Student: What is the target, and where does the binder sit?

Tutor: It is UPF0342 protein GX693_02970 from Bacillota, possibly just one domain. A nanobody is modelled against a mostly helical site with both hydrophobic and charged patches. Structures and binding effects alike are computed, not measured.

Student: The target sequence is MNPYDLAHQLSKALQSSSQFVSFKQAQDKIKSDPSAQEMLVDFRRQQLQLQRQMMAGLEVAPEQEEKLEKLHSIINMNAYIKEFMEAEYRLAVLMRDIEKIIADSLVGLVDPKLFSASLEDLMGEAEEEEEEEK

The starting nanobody, our first reference, numbered sequentially, is QVQLVESGGGLVQAGGSLRLSCAASRSIFRSPVMGWYRQAPGKQRELVADILNPDNTYYADSVKGRFTIARDNAKNTAYLQMNSLKPEDTAVYYCNARWGPLGSSELWGQGTQVTVSS

This is the structural model for those sequences.
């Protein structure tokens, strides 16, 4: 039983999971409703733009804050967008749980002595080498 | 600059309670998912709890029944009520906010120390 065959089986199981199916259905509903799609895209675009400004240390104009607040209110009232965000959250939880299972299989595998050392260790090794060469 | 600012950490005796708060440095920050992670010395950071809304929450098994996460949408603030604290809950607690496809983007706070003495 090799890891690649099991990984393909995991992929198929993911696609049949209730989380995956619900996400796809919620996404399809938004794509079939131009108003819901436009609102979600506008909200995410403004959220990303605001974040980029704040990360760059730029001031955020009151008008931009008011626009994002208005979009956020509208988004919270849309049933299709709410369903999509809930399905997205649940699928993300499933993915995170699976990633943790895989990551846990590697815990303790890498011996830090073979691949890295602290700055103090490196400085100590340099001093010992100088003494030996003399 | 927008930052996530944690508060409410400190020293408490085992069996005690603490309430952590996390707010954006500006009240306009709107993250779809807010949560708490913790990291003890020498260990990997682990998810403690997160929340999309009251009907969609996650708790680590080690804290279920003892910790409660909530959010105040008006203030864009998350709270972690920690009851029946144990020495193994000792860690730096980090606020986290996630957005984007499947929570692919994130923002972290600077952390607040929680120390539980026996």
């Amino acid at each position: 039983m090799n890891p690649y065959d099991l990984a393909h089986q995991l992929s198929k199981a993911l696609q049949s999971s209730s989380q995956f199916v619900s996400f796809k259905q919620a996404q399809d509903k938004i794509k079939s409703d131009p108003s819901a799609q436009e609102m979600l895209v506008d909200f995410r675009r403004q959220q990303l733009q605001l974040q980029r400004q704040m990360m760059a240390g730029l001031e955020v104009a009151p008008e931009q804050e008011e626009k994002l607040e208005k979009l956020h209110s509208i988004i919270n009232m849309n049933a299709y967008i709410k369903e999509f965000m809930e399905a997205e959250y649940r699928l993300a939880v499933l993915m995170r749980d699976i990633e943790k299972i895989i990551a846990d299989s590697l815990v303790g595998l890498v011996d830090p002595k073979l691949f890295s050392a602290s700055l103090e260790d490196l400085m100590g090794e340099a001093e010992e080498e100088e003494e030996e060469e003399k | 600059q927008v930052q996530l600012v944690e508060s409410g950490g400190g020293l408490v005796q085992a069996g005690g309670s603490l309430r952590l708060s996390c707010a954006a440095s500006r009240s306009i920050f709107r993250s779809p998912v807010m949560g708490w992670y913790r990291q003890a010395p020498g260990k990997q950071r682990e998810l403690v709890a997160d929340i999309l809304n009251p009907d969609n929450t996650y708790y680590a098994d080690s804290v279920k029944g003892r910790f409660t996460i909530a959010r105040d949408n008006a203030k864009n603030t998350a709270y972690l009520q920690m009851n029946s604290l144990k020495p193994e809950d000792t860690a730096v607690y980090y606020c986290n906010a996630r957005w984007g496809p499947l929570g692919s983007s994130e923002l972290w706070g600077q952390g607040t120390q929680v120390t539980v003495s026996s």

What does I28L/S31G/N53F do?

Tutor: Predicted affinity is much lower. In CDR2, N53 hydrogen-bonds to target E86; phenylalanine cannot, and lies against target H72 and N76 in a shifted pose. In CDR1, L28 trades target L50 for V60, while position 31 makes no lasting contact either way.

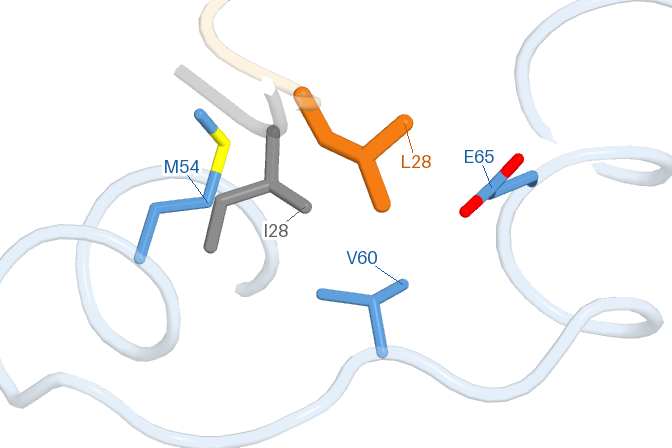
I28L near target M54, V60 and E65, with the old side chain gray, the new orange and target residues blue. Dashes in these pictures mark polar contacts in a single prediction; the text counts only contacts that most of the models share.

Student: And R26L/L52A?

Tutor: It comes out far behind, with no reliable pose predicted. Leucine cannot keep R26's salt bridge to target E65, and alanine probably covers less of target E86 and Y89 than L52 does.

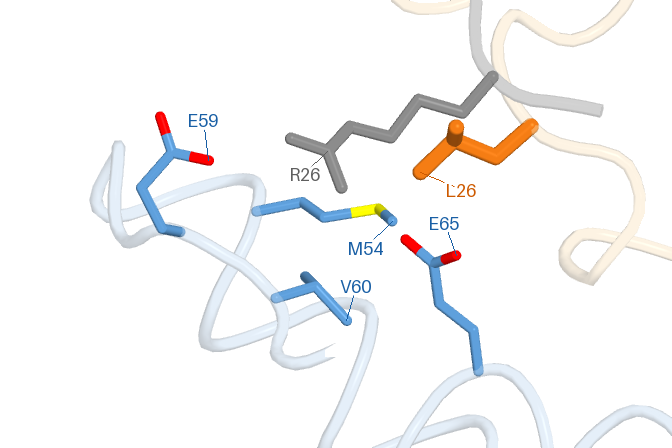
R26L overlaid on the reference pose, near target M54, E59, V60 and E65.

Student: What about R30G/Y58P?

Tutor: Predicted affinity is about unchanged, so the reference stays. A backbone hydrogen bond replaces R30's salt bridge to target E69, and P58 rests against target Y89 instead of hydrogen-bonding. The pose moves, and a new salt bridge from binder D55 to target K82 may offset losses.

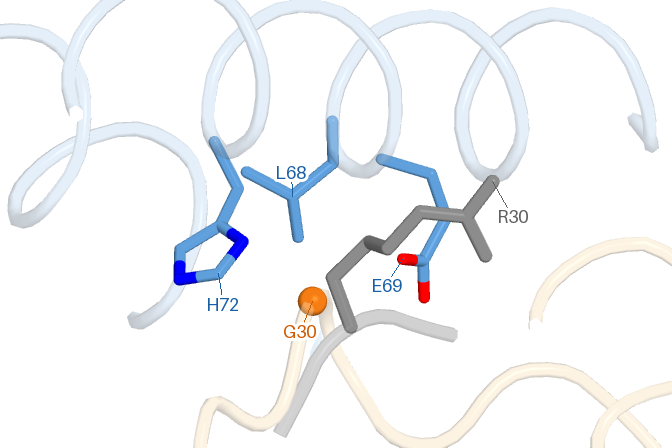
R30G near target L68, E69 and H72.

Student: D55P/G100P?

Tutor: This mutant falls far behind in the prediction. Position 55 stays free of lasting contacts and CDR3's P100 meets target E88, but the binder shifts and its D50 loses a salt bridge to target R96. The rigid prolines may distort the loops.

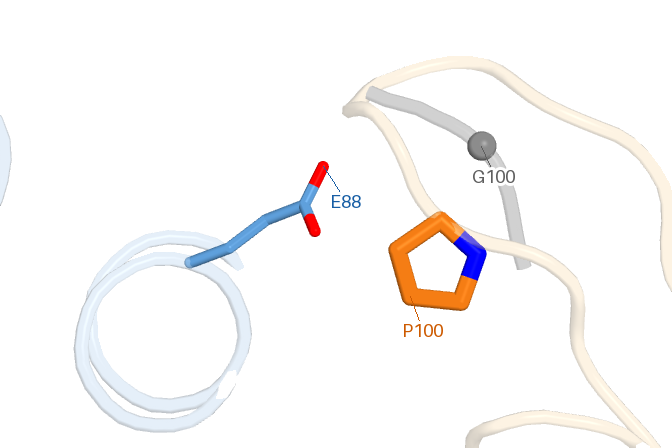
G100P beside target E88.

Student: How does D55G/Y58D fare?

Tutor: Predicted affinity drops sharply, and the pose is uncertain. D55 has no stable contact to lose, but Y58 makes a backbone hydrogen bond to target Y89. Extra flexibility, or an acid near target D97, might unsettle CDR2.

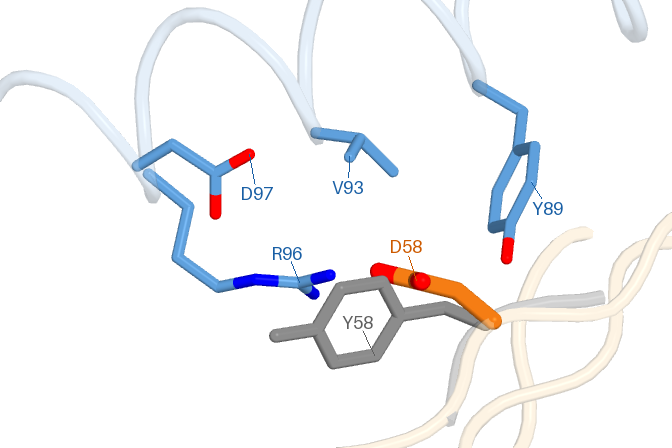
Y58D overlaid on the reference pose, near target Y89, V93, R96 and D97.

Student: S31L/L102K?

Tutor: It comes out ahead in the prediction and becomes the reference. L31 only grazes target Q47, and K102 gives up leucine's contacts with target E88 and L91. The binder repositions, bringing its I28 onto target V60, but the contacts offer no clear explanation.

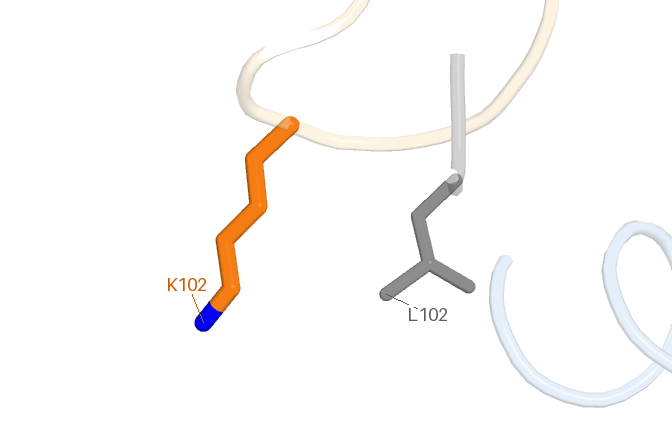
L102K, with the earlier binder overlaid and no target residue close enough to show.

Student: What happens with R30I/L52F/W99G?

Tutor: Predicted affinity is higher, and all three are carried forward. R30 is by now only brushing the target, whereas I30 nestles among target L50, Q51, M54 and L68, a largely hydrophobic patch suited to isoleucine. F52 keeps leucine's partners, target M85, E86 and Y89. G99 gives up tryptophan's contacts with target F43 and M85, perhaps allowing the accompanying pose shift. Credit cannot be divided.

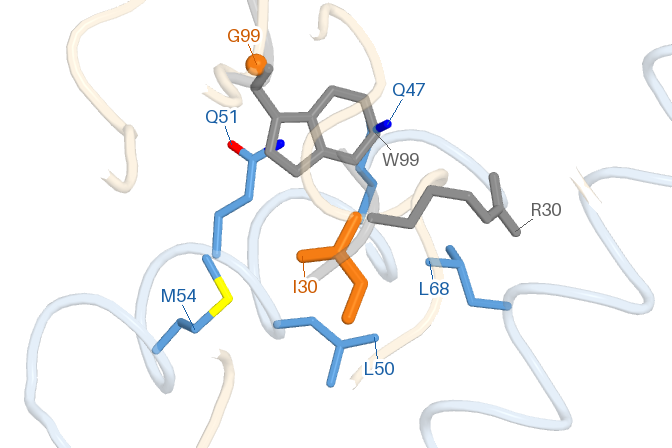
R30I and W99G near target Q47, L50, Q51, M54 and L68.

Student: D50T/N56G?

Tutor: The prediction puts it far behind, without a trustworthy pose. D50 hydrogen-bonds to target Y89 and pairs with R96, while N56 hydrogen-bonds to target R90. Losing both the charge and the amide probably undoes this polar network.

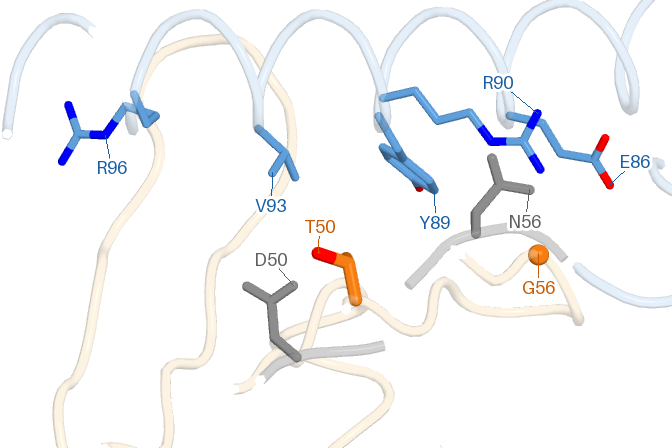
D50T and N56G near target E86, Y89, R90, V93 and R96.

Student: And N56V/Y58R?

Tutor: Predicted affinity is much lower. V56 touches target R90 but cannot hydrogen-bond through its side chain. R58 gains a salt bridge to target D97 yet sits close to the positive target R96, which loses its pairing with binder D50. The new bridge seems poor compensation.

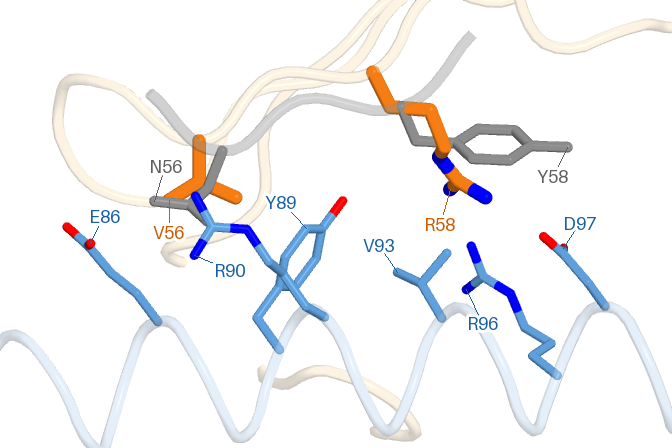
N56V and Y58R near target E86, Y89, R90, R96 and D97.

Student: G99T/E106L?

Tutor: That mutant comes out behind in the prediction. Like glycine, T99 just skims target Q51, which L106 now leans on. Binder S27, however, loses its hydrogen bonds to target E65 and E69, possibly outweighing the added packing.

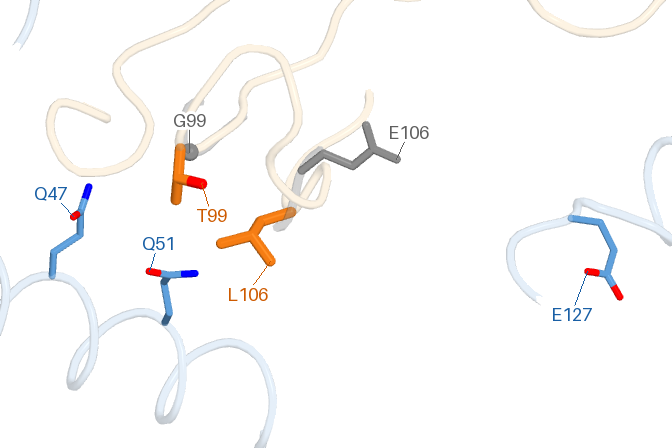
G99T and E106L near target Q47, Q51 and E127.

Student: What does I28L/M34V do?

Tutor: Predicted affinity is higher, making this the reference. Neither position holds a target contact before or after, so the effect is presumably indirect. Binder N56 gains a hydrogen bond to target E86 and binder P101 reaches target R96, although binder D55 nears E86's like charge. I28L also appears in the first mutant, so its company or background seems to matter.

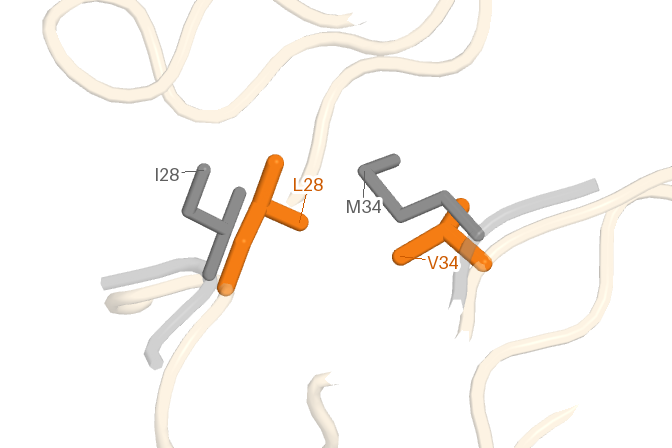
I28L and M34V, with no target residue close enough to show.

Student: S27Y/N53I?

Tutor: It lands far behind in the prediction. Small S27 hydrogen-bonds to target E65 and E69; tyrosine goes instead to target M54, E59 and V60 as the pose moves. I53 exchanges the hydrogen bond to target E86 for contact with F43, H72 and M85, echoing N53F.

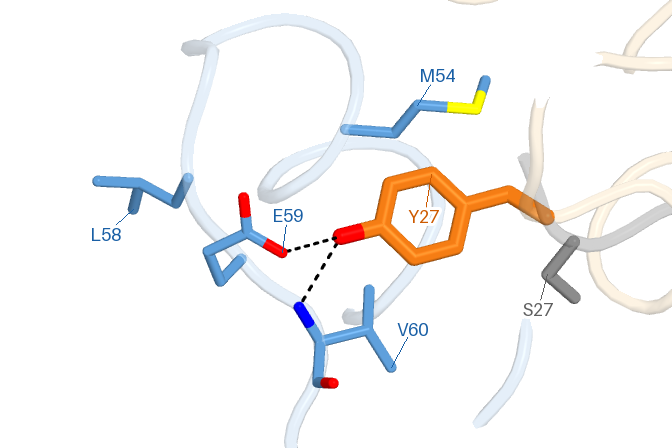
S27Y near target M54, L58, E59 and V60.

Student: How about R26K/L31V?

Tutor: Predicted affinity falls steeply. K26 keeps the charge but leaves target V60 and E65 for M54, and the shorter V31 loses leucine's hold on target Q51 and M54. Reach and shape seem important.

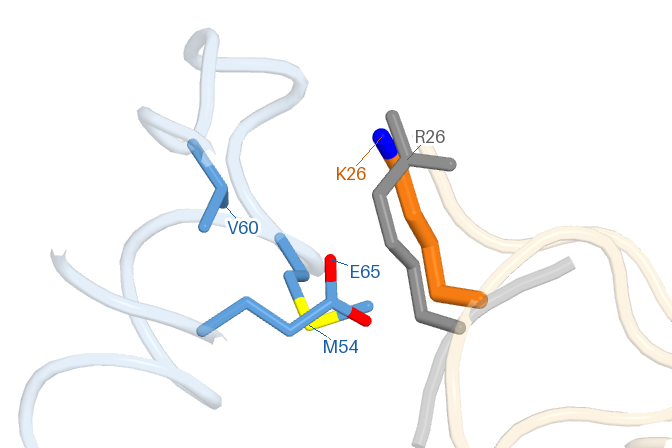
R26K near target M54, V60 and E65.

Student: R26W/E106D/L107F?

Tutor: Predicted affinity is lower. W26 likewise leaves target V60 and E65 for M54. In CDR3, D106 still only grazes target M55, and F107 keeps leucine's contacts with target M54 and M55. Binder P101 also slips off target Y89 and V93, so arginine's loss may be only part of the cause.

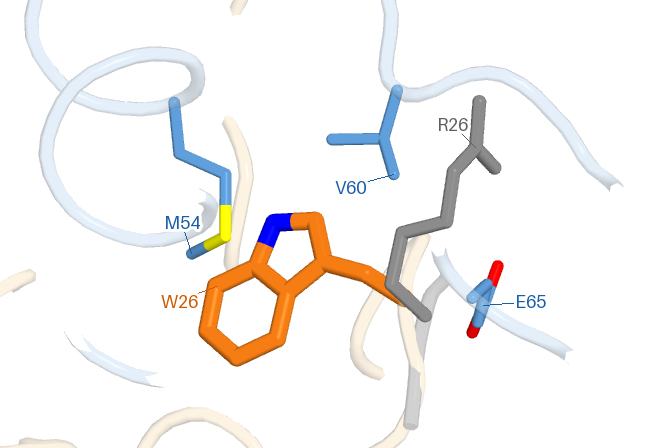
R26W near target M54, V60 and E65.

Student: And S27H/P101D?

Tutor: The prediction places it far behind. H27 hydrogen-bonds to target E65 but loses E69, and the pose shifts. P101 sits against target Y89, A92, V93 and R96; aspartate abandons that surface and ends up near target E88, where repulsion is likely.

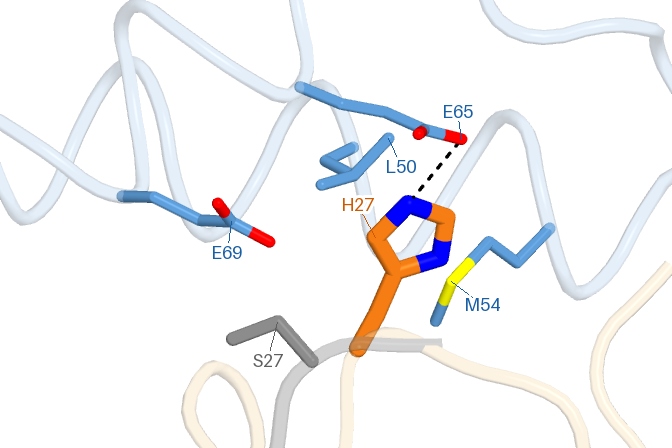
S27H near target L50, M54, E65 and E69.

Student: S27Y/F52M/G99T?

Tutor: Predicted affinity is much lower. M52 retains phenylalanine's partners and T99 presses on target Q51. Y27 hydrogen-bonds to target E65 but loses E69, and the shifted pose pulls binder R26 off target V60 and E65. Bulk at 27 may again displace CDR1.

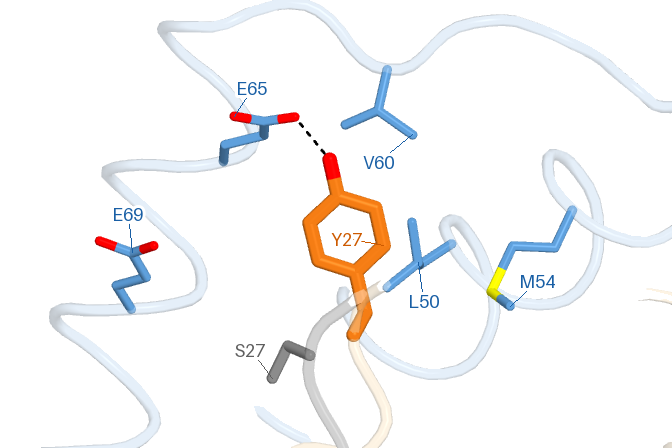
S27Y near target L50, M54, V60, E65 and E69.

Student: Which design is best overall?

Tutor: The one carrying I28L/R30I/S31L/M34V/L52F/W99G/L102K, which comes out far ahead of the start in the prediction, with a confidently modelled interface. Its sequence is QVQLVESGGGLVQAGGSLRLSCAASRSLFILPVVGWYRQAPGKQRELVADIFNPDNTYYADSVKGRFTIARDNAKNTAYLQMNSLKPEDTAVYYCNARGGPKGSSELWGQGTQVTVSS

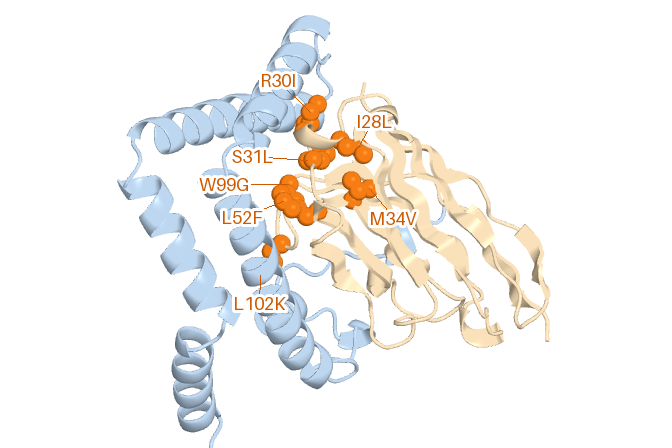
The final complex, target pale blue and binder pale orange, with changed side chains as orange spheres.

Student: So what does this target want from a binder?

Tutor: Mutations come in groups, so individual preferences are inferences. In CDR1, the predictions favor hydrophobic I30 and L31 against the target's Q51 and M54 patch, small polar S27 at target E65 and E69, and long R26 along target V60 and E65.

Around target Y89, they favor aromatic F52 and Y58, with polar partners for the nearby charges: D50 for target R96, and N53 and N56 for target E86 and R90. In CDR3, they favor glycine at 99, proline at 101 against target Y89 and V93, and L107 on target M54 and M55. K102, initially without contacts, ends up salt-bridged to target E99.

They disfavor replacing binder R26, adding bulk at 27, putting hydrophobic side chains at 53 or 56, and introducing charge at 58 or an acid at 101.